# Fitting an antibody to the loops of a MIP18 family-like protein

The surface this antibody covers is made mostly of loops, where prolines, methionines and tryptophans sit alongside a glutamate and stretches of exposed backbone. It belongs to a MIP18 family-like domain-containing protein from Betaproteobacteria.

Target sequence: MTKEAAAASDRSALDEEQVRDVLRQVIDPEVGRDIVSLGLVYRVEVAPGSLVIEMTMTSPACPMGDMIVDDVHAALARVLPDTIGPDIRLVWEPPWNPSMMDEATKQHFGWTPE

Starting antibody Fv: VH: QVQLQESGPGLVKPSETLSLTCTVSGFSIQVGFWHWVRQAPGKGLEWLGVISLIGKTLYNTPFTSRLTISVDTSKNQFSLKLSSVTAADTAVYYCARQLLGVIDHWGQGTLVTVSS VL: EIVLTQSPDFQSVTPKEKVTITCRASQSVGTYLHWYQQKPDQSPKLLIKHATTLDSGIPSRFSGSGSGTDFTLTINSLEAEDAATYYCQQDFNGYYTFGQGTKLEIK

Folding the sequences together gives this model.
């Protein structure tokens, strides 16, 4: 394995957690927090030559949905080879709820389980 | 703790523009989505529209030609303009905050009367 | 456009009774349905979010149920302060709409 092949493999061989780390750059403008911390990223499926992301919004009526999807594409484009076009799917099942946020974000909003 | 307060003229003449401002305190308007809702005397709640932090709007269909919602982040305010008003636009006007997917706080409301 | 129809429009109620208010959506809204209480001469107040979740500080006598098209707000033991108008609201399909309201008055 050459040094150039290893570097190219590192850029093109993202795993699920590395994808989620890239997605932490995408901020939900309603909440001012990243989409991963909010629990909006439901599924990341990495396979040879493909990437599928299922995600949601805090409200289906959100006027910012297209912008957030565009921001996801932009963030991924910085780290993916041009040959991978990620498939970004907005899904509404299960409905998002605040319990899906990570612990730090729940504490920030003073969220407690019912 | 967030507080919202509507302000503006309580009386507007027919065919003129109704203009209101919502002042937000205790919370930065740079987070959340910001709504206008009205209630004609003795009637139910009617959603008018919403604005995001970056100025993207969504208006209720009957109002798309007459309604403008805007945001001024430097003043922590957002505003409503409704043009070409008639007596049917007489209502209490509320501003409201959406956070975490729900409208969770409302202003006190201000009555605007459209009359000669 | 999703229309929310509440029933009844008006109900005269006795303290300590169980009160049930319904909201029917013209199309499925999943669980994107919320309930508000508006006391006379006051602004609306969030009661229940996402069909079933009580907002912080709301008394446990309030509960919500349902999904899809049929939703219910229940007050298990009515108190005099619960005399108000109740609205359901949806935000599923591109717009925000309110039901026409259900007014509760004390007998």

Every structure and outcome here is a computer prediction, and none is an experimental measurement. Numbering runs sequentially along each chain; antibody residues are labelled heavy or light, and all others are the target's. Each round mutates the running best and is judged against it.

## Round 1: light D91N/N93G

In CDR-L3, light Asp91 hydrogen-bonds to target Ser59 and pairs backbones with Ala61, while light Asn93 has no steady partner. The double mutant outperforms the start in silico by a wide margin and becomes the running best.

Light Asn91 keeps those bonds, and light Gly93 stays unengaged. Elsewhere, light Tyr32 now bonds to the backbone of target Trp96, heavy Val50 meets Pro63, and heavy Gln98 rests against Glu30. Removing a charge or freeing the loop may improve the overall seating, but the two effects cannot be separated.

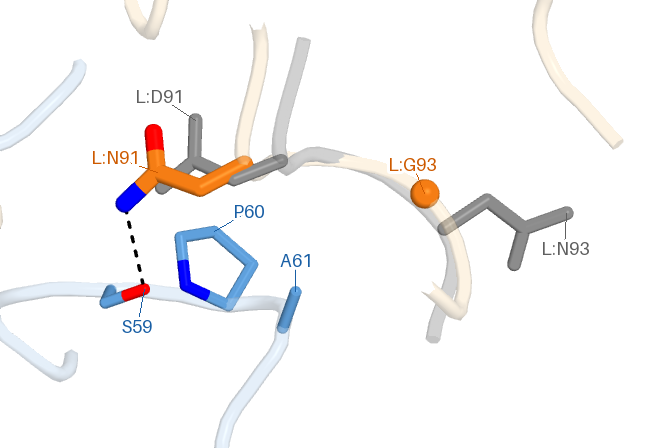
Light D91N/N93G beside target Ser59, Pro60 and Ala61, with old side chains gray, new ones orange and target residues blue. Here and below, any dashes link polar atoms that lie close in one sampled model; the description keeps to bonds found in a majority of the models.

## Round 2: heavy S52G and light G94Y

Heavy Ser52, in CDR-H2, lies against target Met64, and light Gly94, in CDR-L3, grazes Ala61. This pair is predicted to diminish binding and is dropped. Heavy Gly52 loses the methionine, while light Tyr94 adds bulk without adding contact. Either could account for the decline.

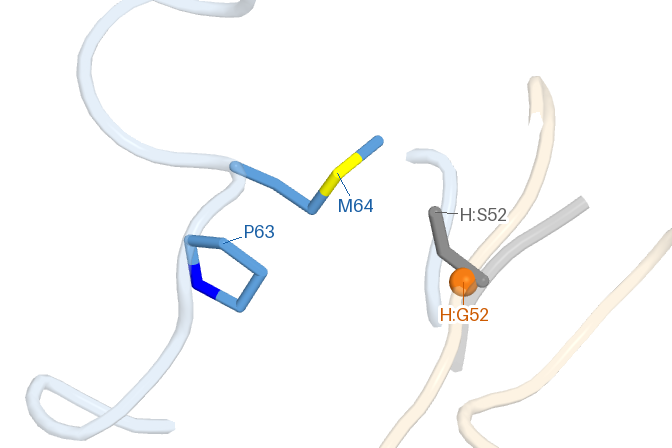
Heavy S52G near target Pro63 and Met64.

## Round 3: heavy S52Q

The same serine beside target Met64 now becomes glutamine. Expected affinity is about the same, so the serine stays. Heavy Gln52 keeps Met64 and reaches target Pro29, but heavy Phe33 and heavy Val50 lose Pro63. The gain and the losses may cancel.

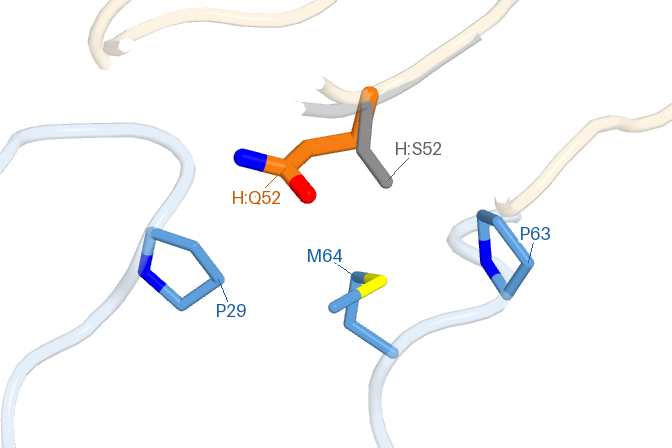
Heavy S52Q with target Pro29, Pro63 and Met64.

## Round 4: heavy L58V

Heavy Leu58, in CDR-H2, leans on target Pro63. Shortening it to valine is expected to reduce affinity sharply, and leucine is retained.

The valine still touches Pro63, but heavy Val50 no longer does, and light Tyr96 loses its bond to the backbone of target Ala61. Leucine's reach may hold this target loop where both chains can grip it.

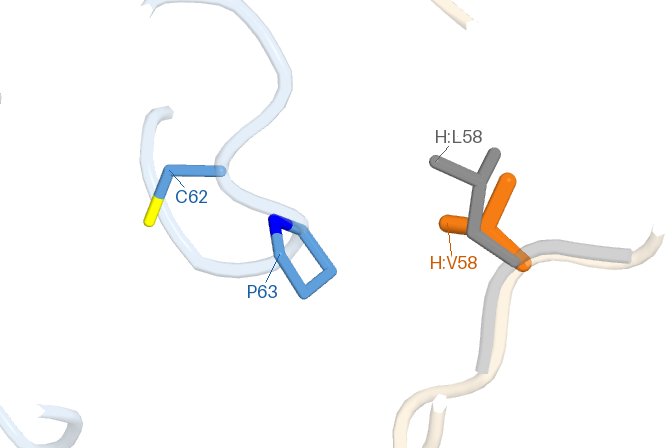
Heavy L58V next to target Cys62 and Pro63.

## Round 5: light F92G

Light Phe92 sets its ring against target Pro60 and Trp92. Removing that ring is predicted to boost binding, and the mutation joins the running best.

Light Gly92 only brushes Pro60, but light Gly93 gains a backbone hydrogen bond with target Ala61, and light Tyr32 settles against Ser59. A smaller, more flexible CDR-L3 probably brings its main chain closer to the target's.

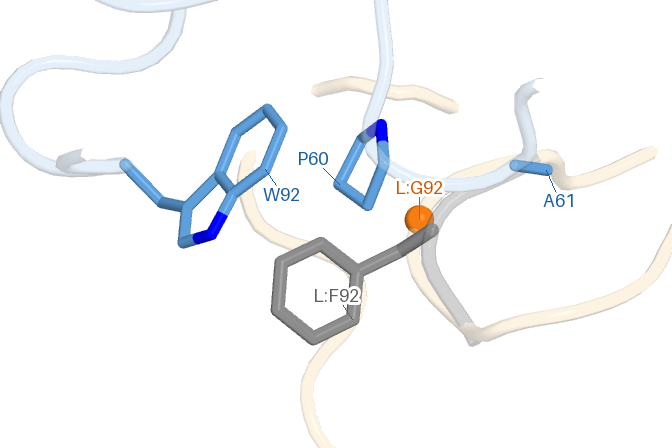
Light F92G with target Pro60, Ala61 and Trp92.

## Round 6: heavy G32H/F33D

In CDR-H1, heavy Gly32 pairs backbones with target Glu30, and heavy Phe33 nestles among Glu30, Cys62, Pro63 and Met64. The variant underperforms badly in silico and is set aside.

It cannot be placed reliably on the target, so there are no new contacts to read. Aspartate near Glu30 could cause repulsion, and histidine could crowd the backbone pairing.

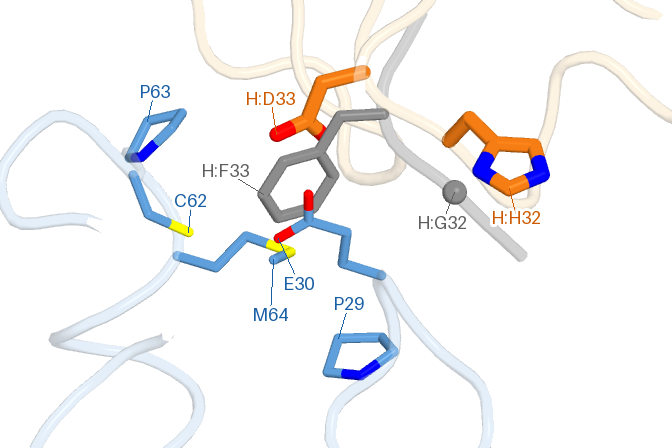
Heavy G32H/F33D with target Pro29, Glu30, Cys62, Pro63 and Met64.

## Round 7: heavy F33G/I54M

Heavy Phe33 bridges the target loops carrying Glu30 and Pro63, while heavy Ile54 touches Met64 and Met67. Together the mutations are expected to reduce affinity, and neither is kept.

Heavy Gly33 scarcely reaches Glu30, and heavy Met54 holds only Met64. Backbone bonds also vanish from heavy Leu100 to Glu30, and from light Asn91 and light Gly93 to target Ala61. A cavity left by the ring may loosen the interface, though the methionine could contribute.

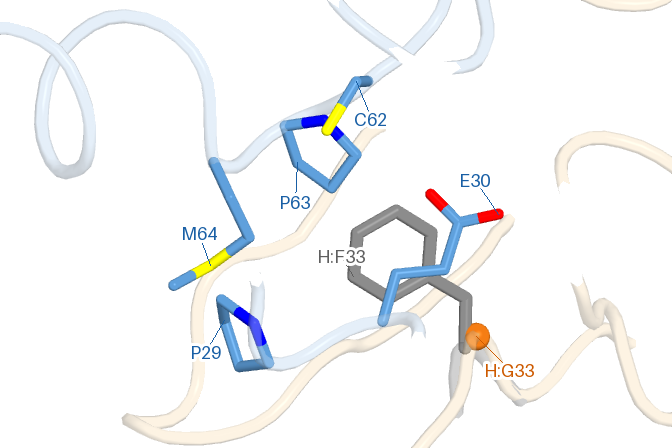
Heavy F33G facing target Pro29, Glu30, Cys62, Pro63 and Met64.

## Round 8: heavy K56R and light Y95Q

Heavy Lys56 lies along target Pro63 and Met64, and light Tyr95 skims Ala61. Predicted binding hardly moves, so the running best stands. Heavy Arg56 bonds to the Met64 backbone and touches target Met67, apparently an even trade. Light Gln95 remains as marginal as the tyrosine.

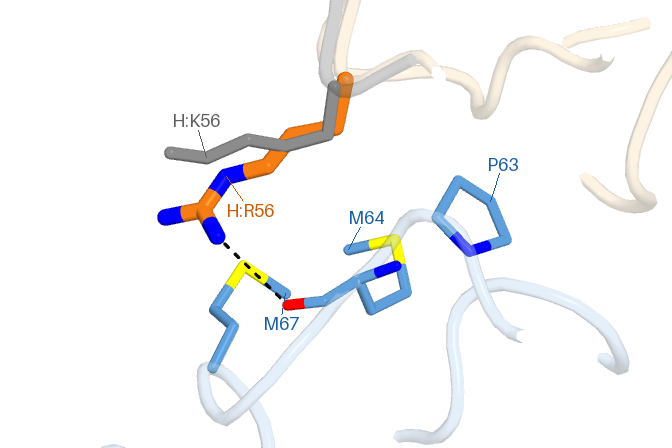
Heavy K56R alongside target Pro63, Met64 and Met67.

## Round 9: heavy F33L

Leucine replaces the heavy Phe33 ring that contacts target Glu30, Cys62, Pro63 and Met64. The variant is level with the running best in silico and is not adopted.

Leucine keeps all but Cys62, although light Asn91 loses its backbone bond to target Ala61. This suggests that a suitably shaped hydrophobic side chain can serve here without being aromatic.

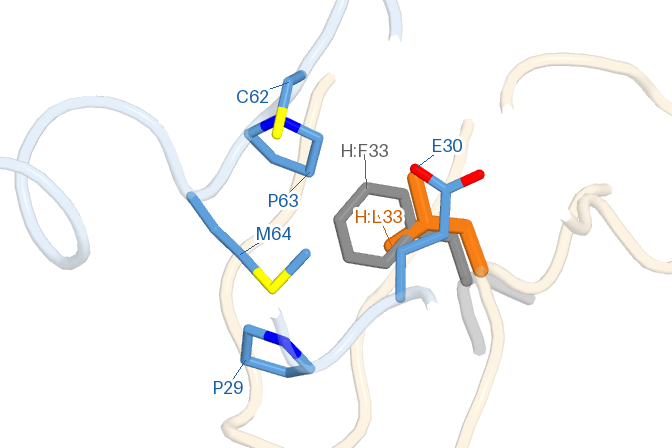
Heavy F33L among target Pro29, Glu30, Cys62, Pro63 and Met64.

## Round 10: heavy I54Y and light Y32D

Heavy Ile54 covers target Met64 and Met67. Light Tyr32, in CDR-L1, spans target Ser59, Pro60 and Pro95 and bonds to the Trp96 backbone. Replacing both is predicted to diminish binding, so both originals stay.

Heavy Tyr54 retains the methionines, but light Asp32 makes only glancing contact with target Thr58, Ser59 and Pro60. Light Asn91 and light Gly93 also lose their backbone bonds to Ala61. The likelier cause is the aspartate, too short and polar to replace a ring lying against prolines.

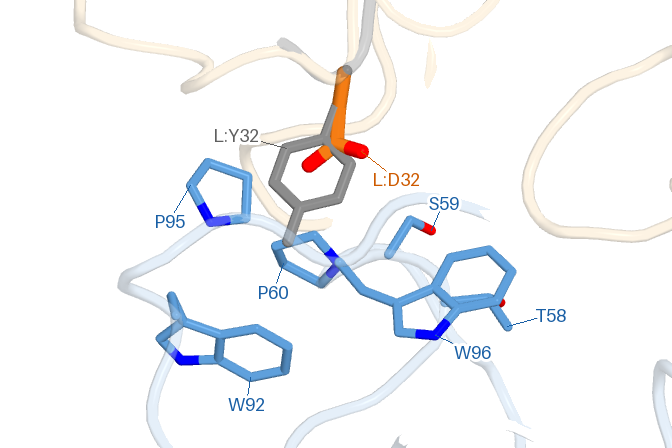
Light Y32D with target Thr58, Ser59, Pro60, Trp92, Pro95 and Trp96.

## Round 11: heavy L53S and light G94D

Heavy Leu53, in CDR-H2, has no lasting target contact, and light Gly94 only grazes Ala61. The pair is expected to enhance affinity and is carried forward. Heavy Ser53 and light Asp94 engage the target no more than their predecessors, so the contacts do not explain the gain.

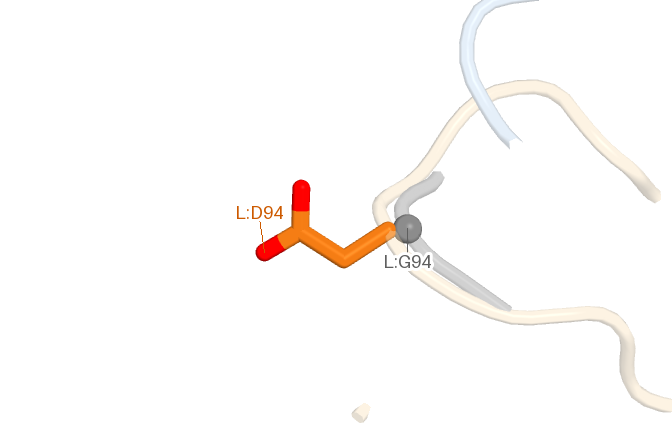
Light G94D, with no target residue close enough to draw.

## Round 12: heavy V50F and light T31M

Heavy Val50 sits against target Pro63, while light Thr31 just reaches Pro95. In silico, this variant falls far below the running best and is discarded.

Heavy Phe50 still meets Pro63, but heavy Phe33 loses it, and light Asn91 lets go of target Ser59. Light Met31 finds no steady partner. The larger ring plausibly pushes the target loop out of place, though it is not tested alone.

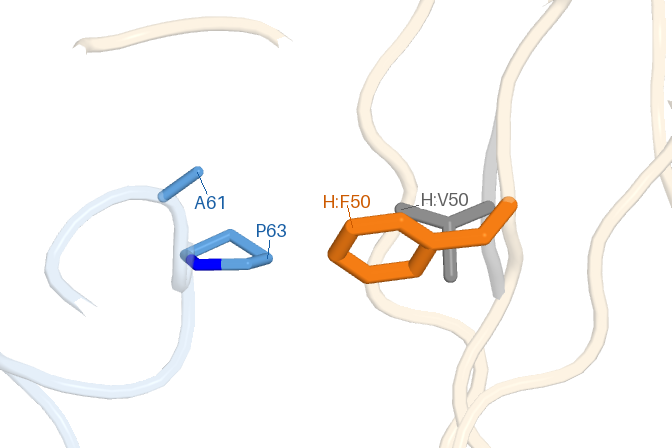
Heavy V50F beside target Ala61 and Pro63.

## Round 13: light D94T

Light Asp94, at the fringe of target Ala61, becomes threonine. Predicted binding is essentially unchanged, and aspartate stays. Threonine makes the same faint contact, which suggests that the gain in round 11 does not require a negative charge here.

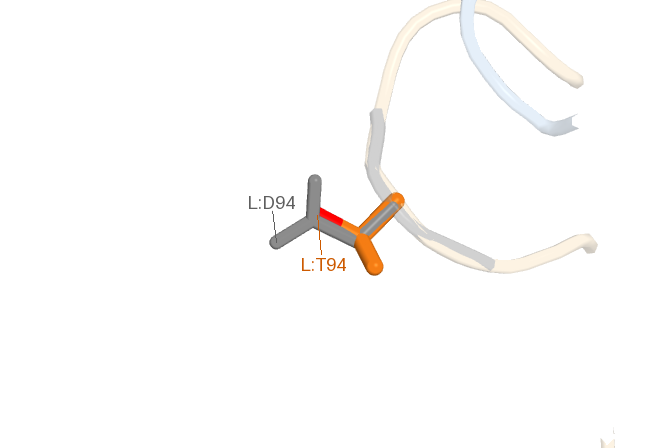
Light D94T, with no target residue within drawing distance.

## Round 14: heavy G32D and light G93R

Both glycines bond backbone to backbone, heavy Gly32 with target Pro29 and Glu30, and light Gly93 with Ala61. Giving them side chains is expected to reduce affinity greatly, and the glycines remain.

Heavy Asp32 keeps its bonds, but light Arg93 loses the one to Ala61. Heavy Val31 leaves target Val31 and Gly32, and heavy Leu58 leaves Pro63, although heavy Ser52 gains Met64. Either new side chain could obstruct a close approach.

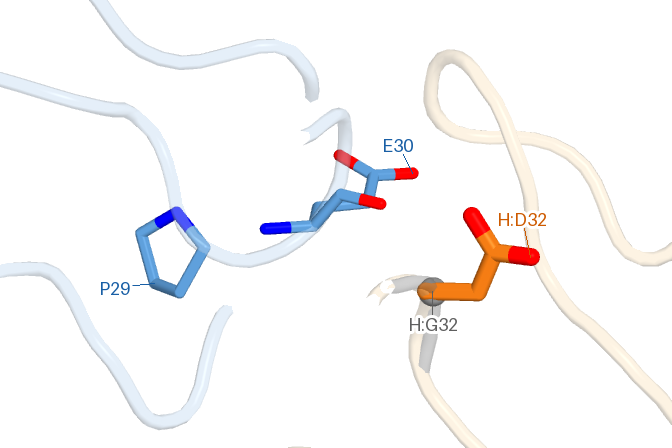
Heavy G32D next to target Pro29 and Glu30.

## Round 15: heavy V31Y/S52W

Heavy Val31 rests on target Val31 and Gly32, while heavy Ser52 now only skims Pro63 and Met64. The aromatic pair underperforms in silico and is left behind.

Heavy Tyr31 keeps only target Gly32, and heavy Trp52 reaches Pro29, Met64 and Met67. Meanwhile heavy Ile54 and heavy Lys56 lose Met64, and heavy Gly32 loses its bond to Pro29. The added bulk seems to win contacts at its neighbours' expense.

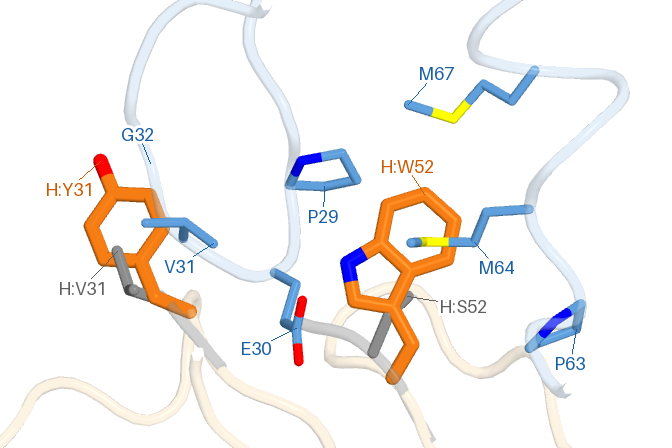
Heavy V31Y/S52W with target Pro29 through Gly32, Pro63, Met64 and Met67.

## Round 16: light Y96H

Light Tyr96 touches target Ala61 and hydrogen-bonds to its backbone. Histidine leaves expected affinity about where it is, so tyrosine is kept.

Light His96 preserves both interactions, probably because it too is a ring that can donate a hydrogen bond. Heavy Phe33 picks up target Pro29 and heavy Leu58 picks up Ala61, while heavy Val31 loses target Gly32.

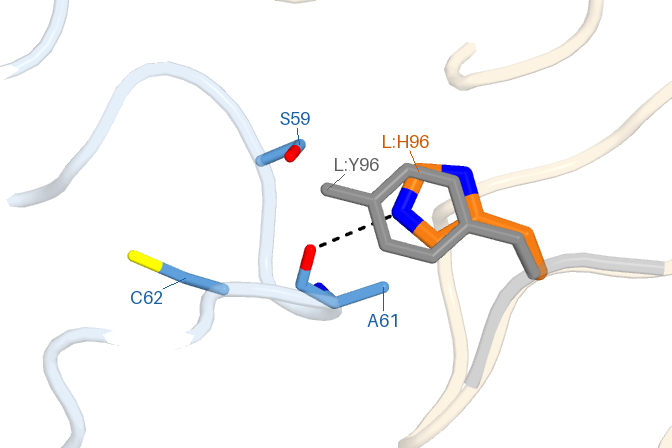
Light Y96H near target Ser59, Ala61 and Cys62.

## Round 17: heavy G32K

Heavy Gly32, the backbone partner of target Pro29 and Glu30, now changes alone. Lysine is predicted to diminish binding and is not retained.

The Glu30 bond survives, but the Pro29 bond goes. Heavy Val31 loses target Gly32, while heavy Ser52 gains Met64. Acidic and basic replacements both appear in weaker-ranked variants, pointing to glycine's size or flexibility more than to charge.

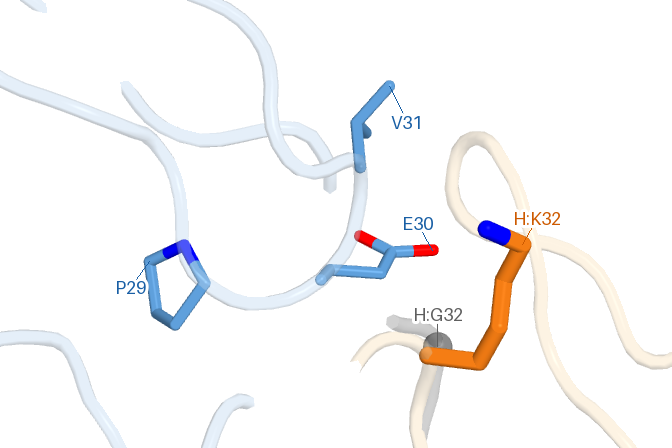
Heavy G32K beside target Pro29, Glu30 and Val31.

## Round 18: heavy F33I/G101Y

Heavy Phe33 fits between target Glu30 and the Cys62 to Met64 stretch, and heavy Gly101, in CDR-H3, offers its backbone to Glu30. This combination underperforms severely in silico and is rejected.

No dependable binding arrangement emerges. Since leucine is tolerated at heavy position 33, crowding by the tyrosine is a reasonable suspect, but isoleucine's different branching could also matter.

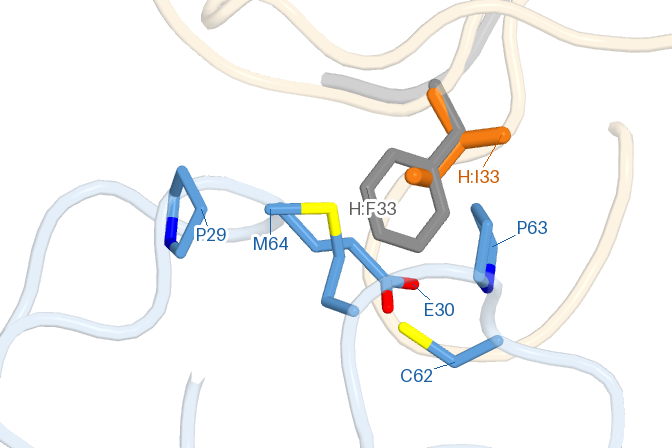
Heavy F33I with target Pro29, Glu30, Cys62, Pro63 and Met64.

## The overall best

The round 11 design, carrying heavy L53S and light D91N/F92G/N93G/G94D, finishes on top. It far outperforms the start in silico, with a confidently predicted interface.

Final sequences: VH: QVQLQESGPGLVKPSETLSLTCTVSGFSIQVGFWHWVRQAPGKGLEWLGVISSIGKTLYNTPFTSRLTISVDTSKNQFSLKLSSVTAADTAVYYCARQLLGVIDHWGQGTLVTVSS VL: EIVLTQSPDFQSVTPKEKVTITCRASQSVGTYLHWYQQKPDQSPKLLIKHATTLDSGIPSRFSGSGSGTDFTLTINSLEAEDAATYYCQQNGGDYYTFGQGTKLEIK

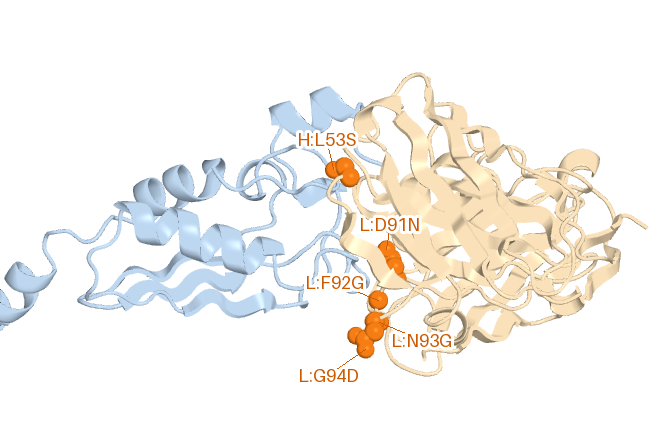
The final complex, with the target pale blue, the antibody pale orange and side chains that differ from the start as orange spheres.

## What this target wants

The predictions favor close backbone contact with two target loops. Around Glu30, that means glycine at heavy 32, with hydrogen bonds from heavy Gln98 and the backbones of heavy Leu100 and heavy Gly101. Along Ser59 to Ala61, the favored combination is light Asn91, glycines at light 92 and 93, and a hydrogen-bonding ring, tyrosine or histidine, at light 96.

Around these bonds, the predictions favor well-sized hydrophobic side chains: phenylalanine or leucine at heavy 33, heavy Val50 and heavy Leu58 against target Pro63, and heavy Ile54 over the methionines. Light Tyr32 covers target Pro60 and Pro95. Heavy Leu99, heavy Leu100 and residues in and beside CDR-L2 cover the target's aromatic patch of Trp96, Phe109 and Trp111, though no round tests them.

The changes to avoid, several seen only in pairs, are side chains on the backbone-bonding glycines, glycine or aspartate at heavy 33, aspartate at light 32, valine at heavy 58, and large rings at heavy 50 or 52. In these predictions, a side chain's own contacts often matter less than whether it lets its neighbours keep theirs.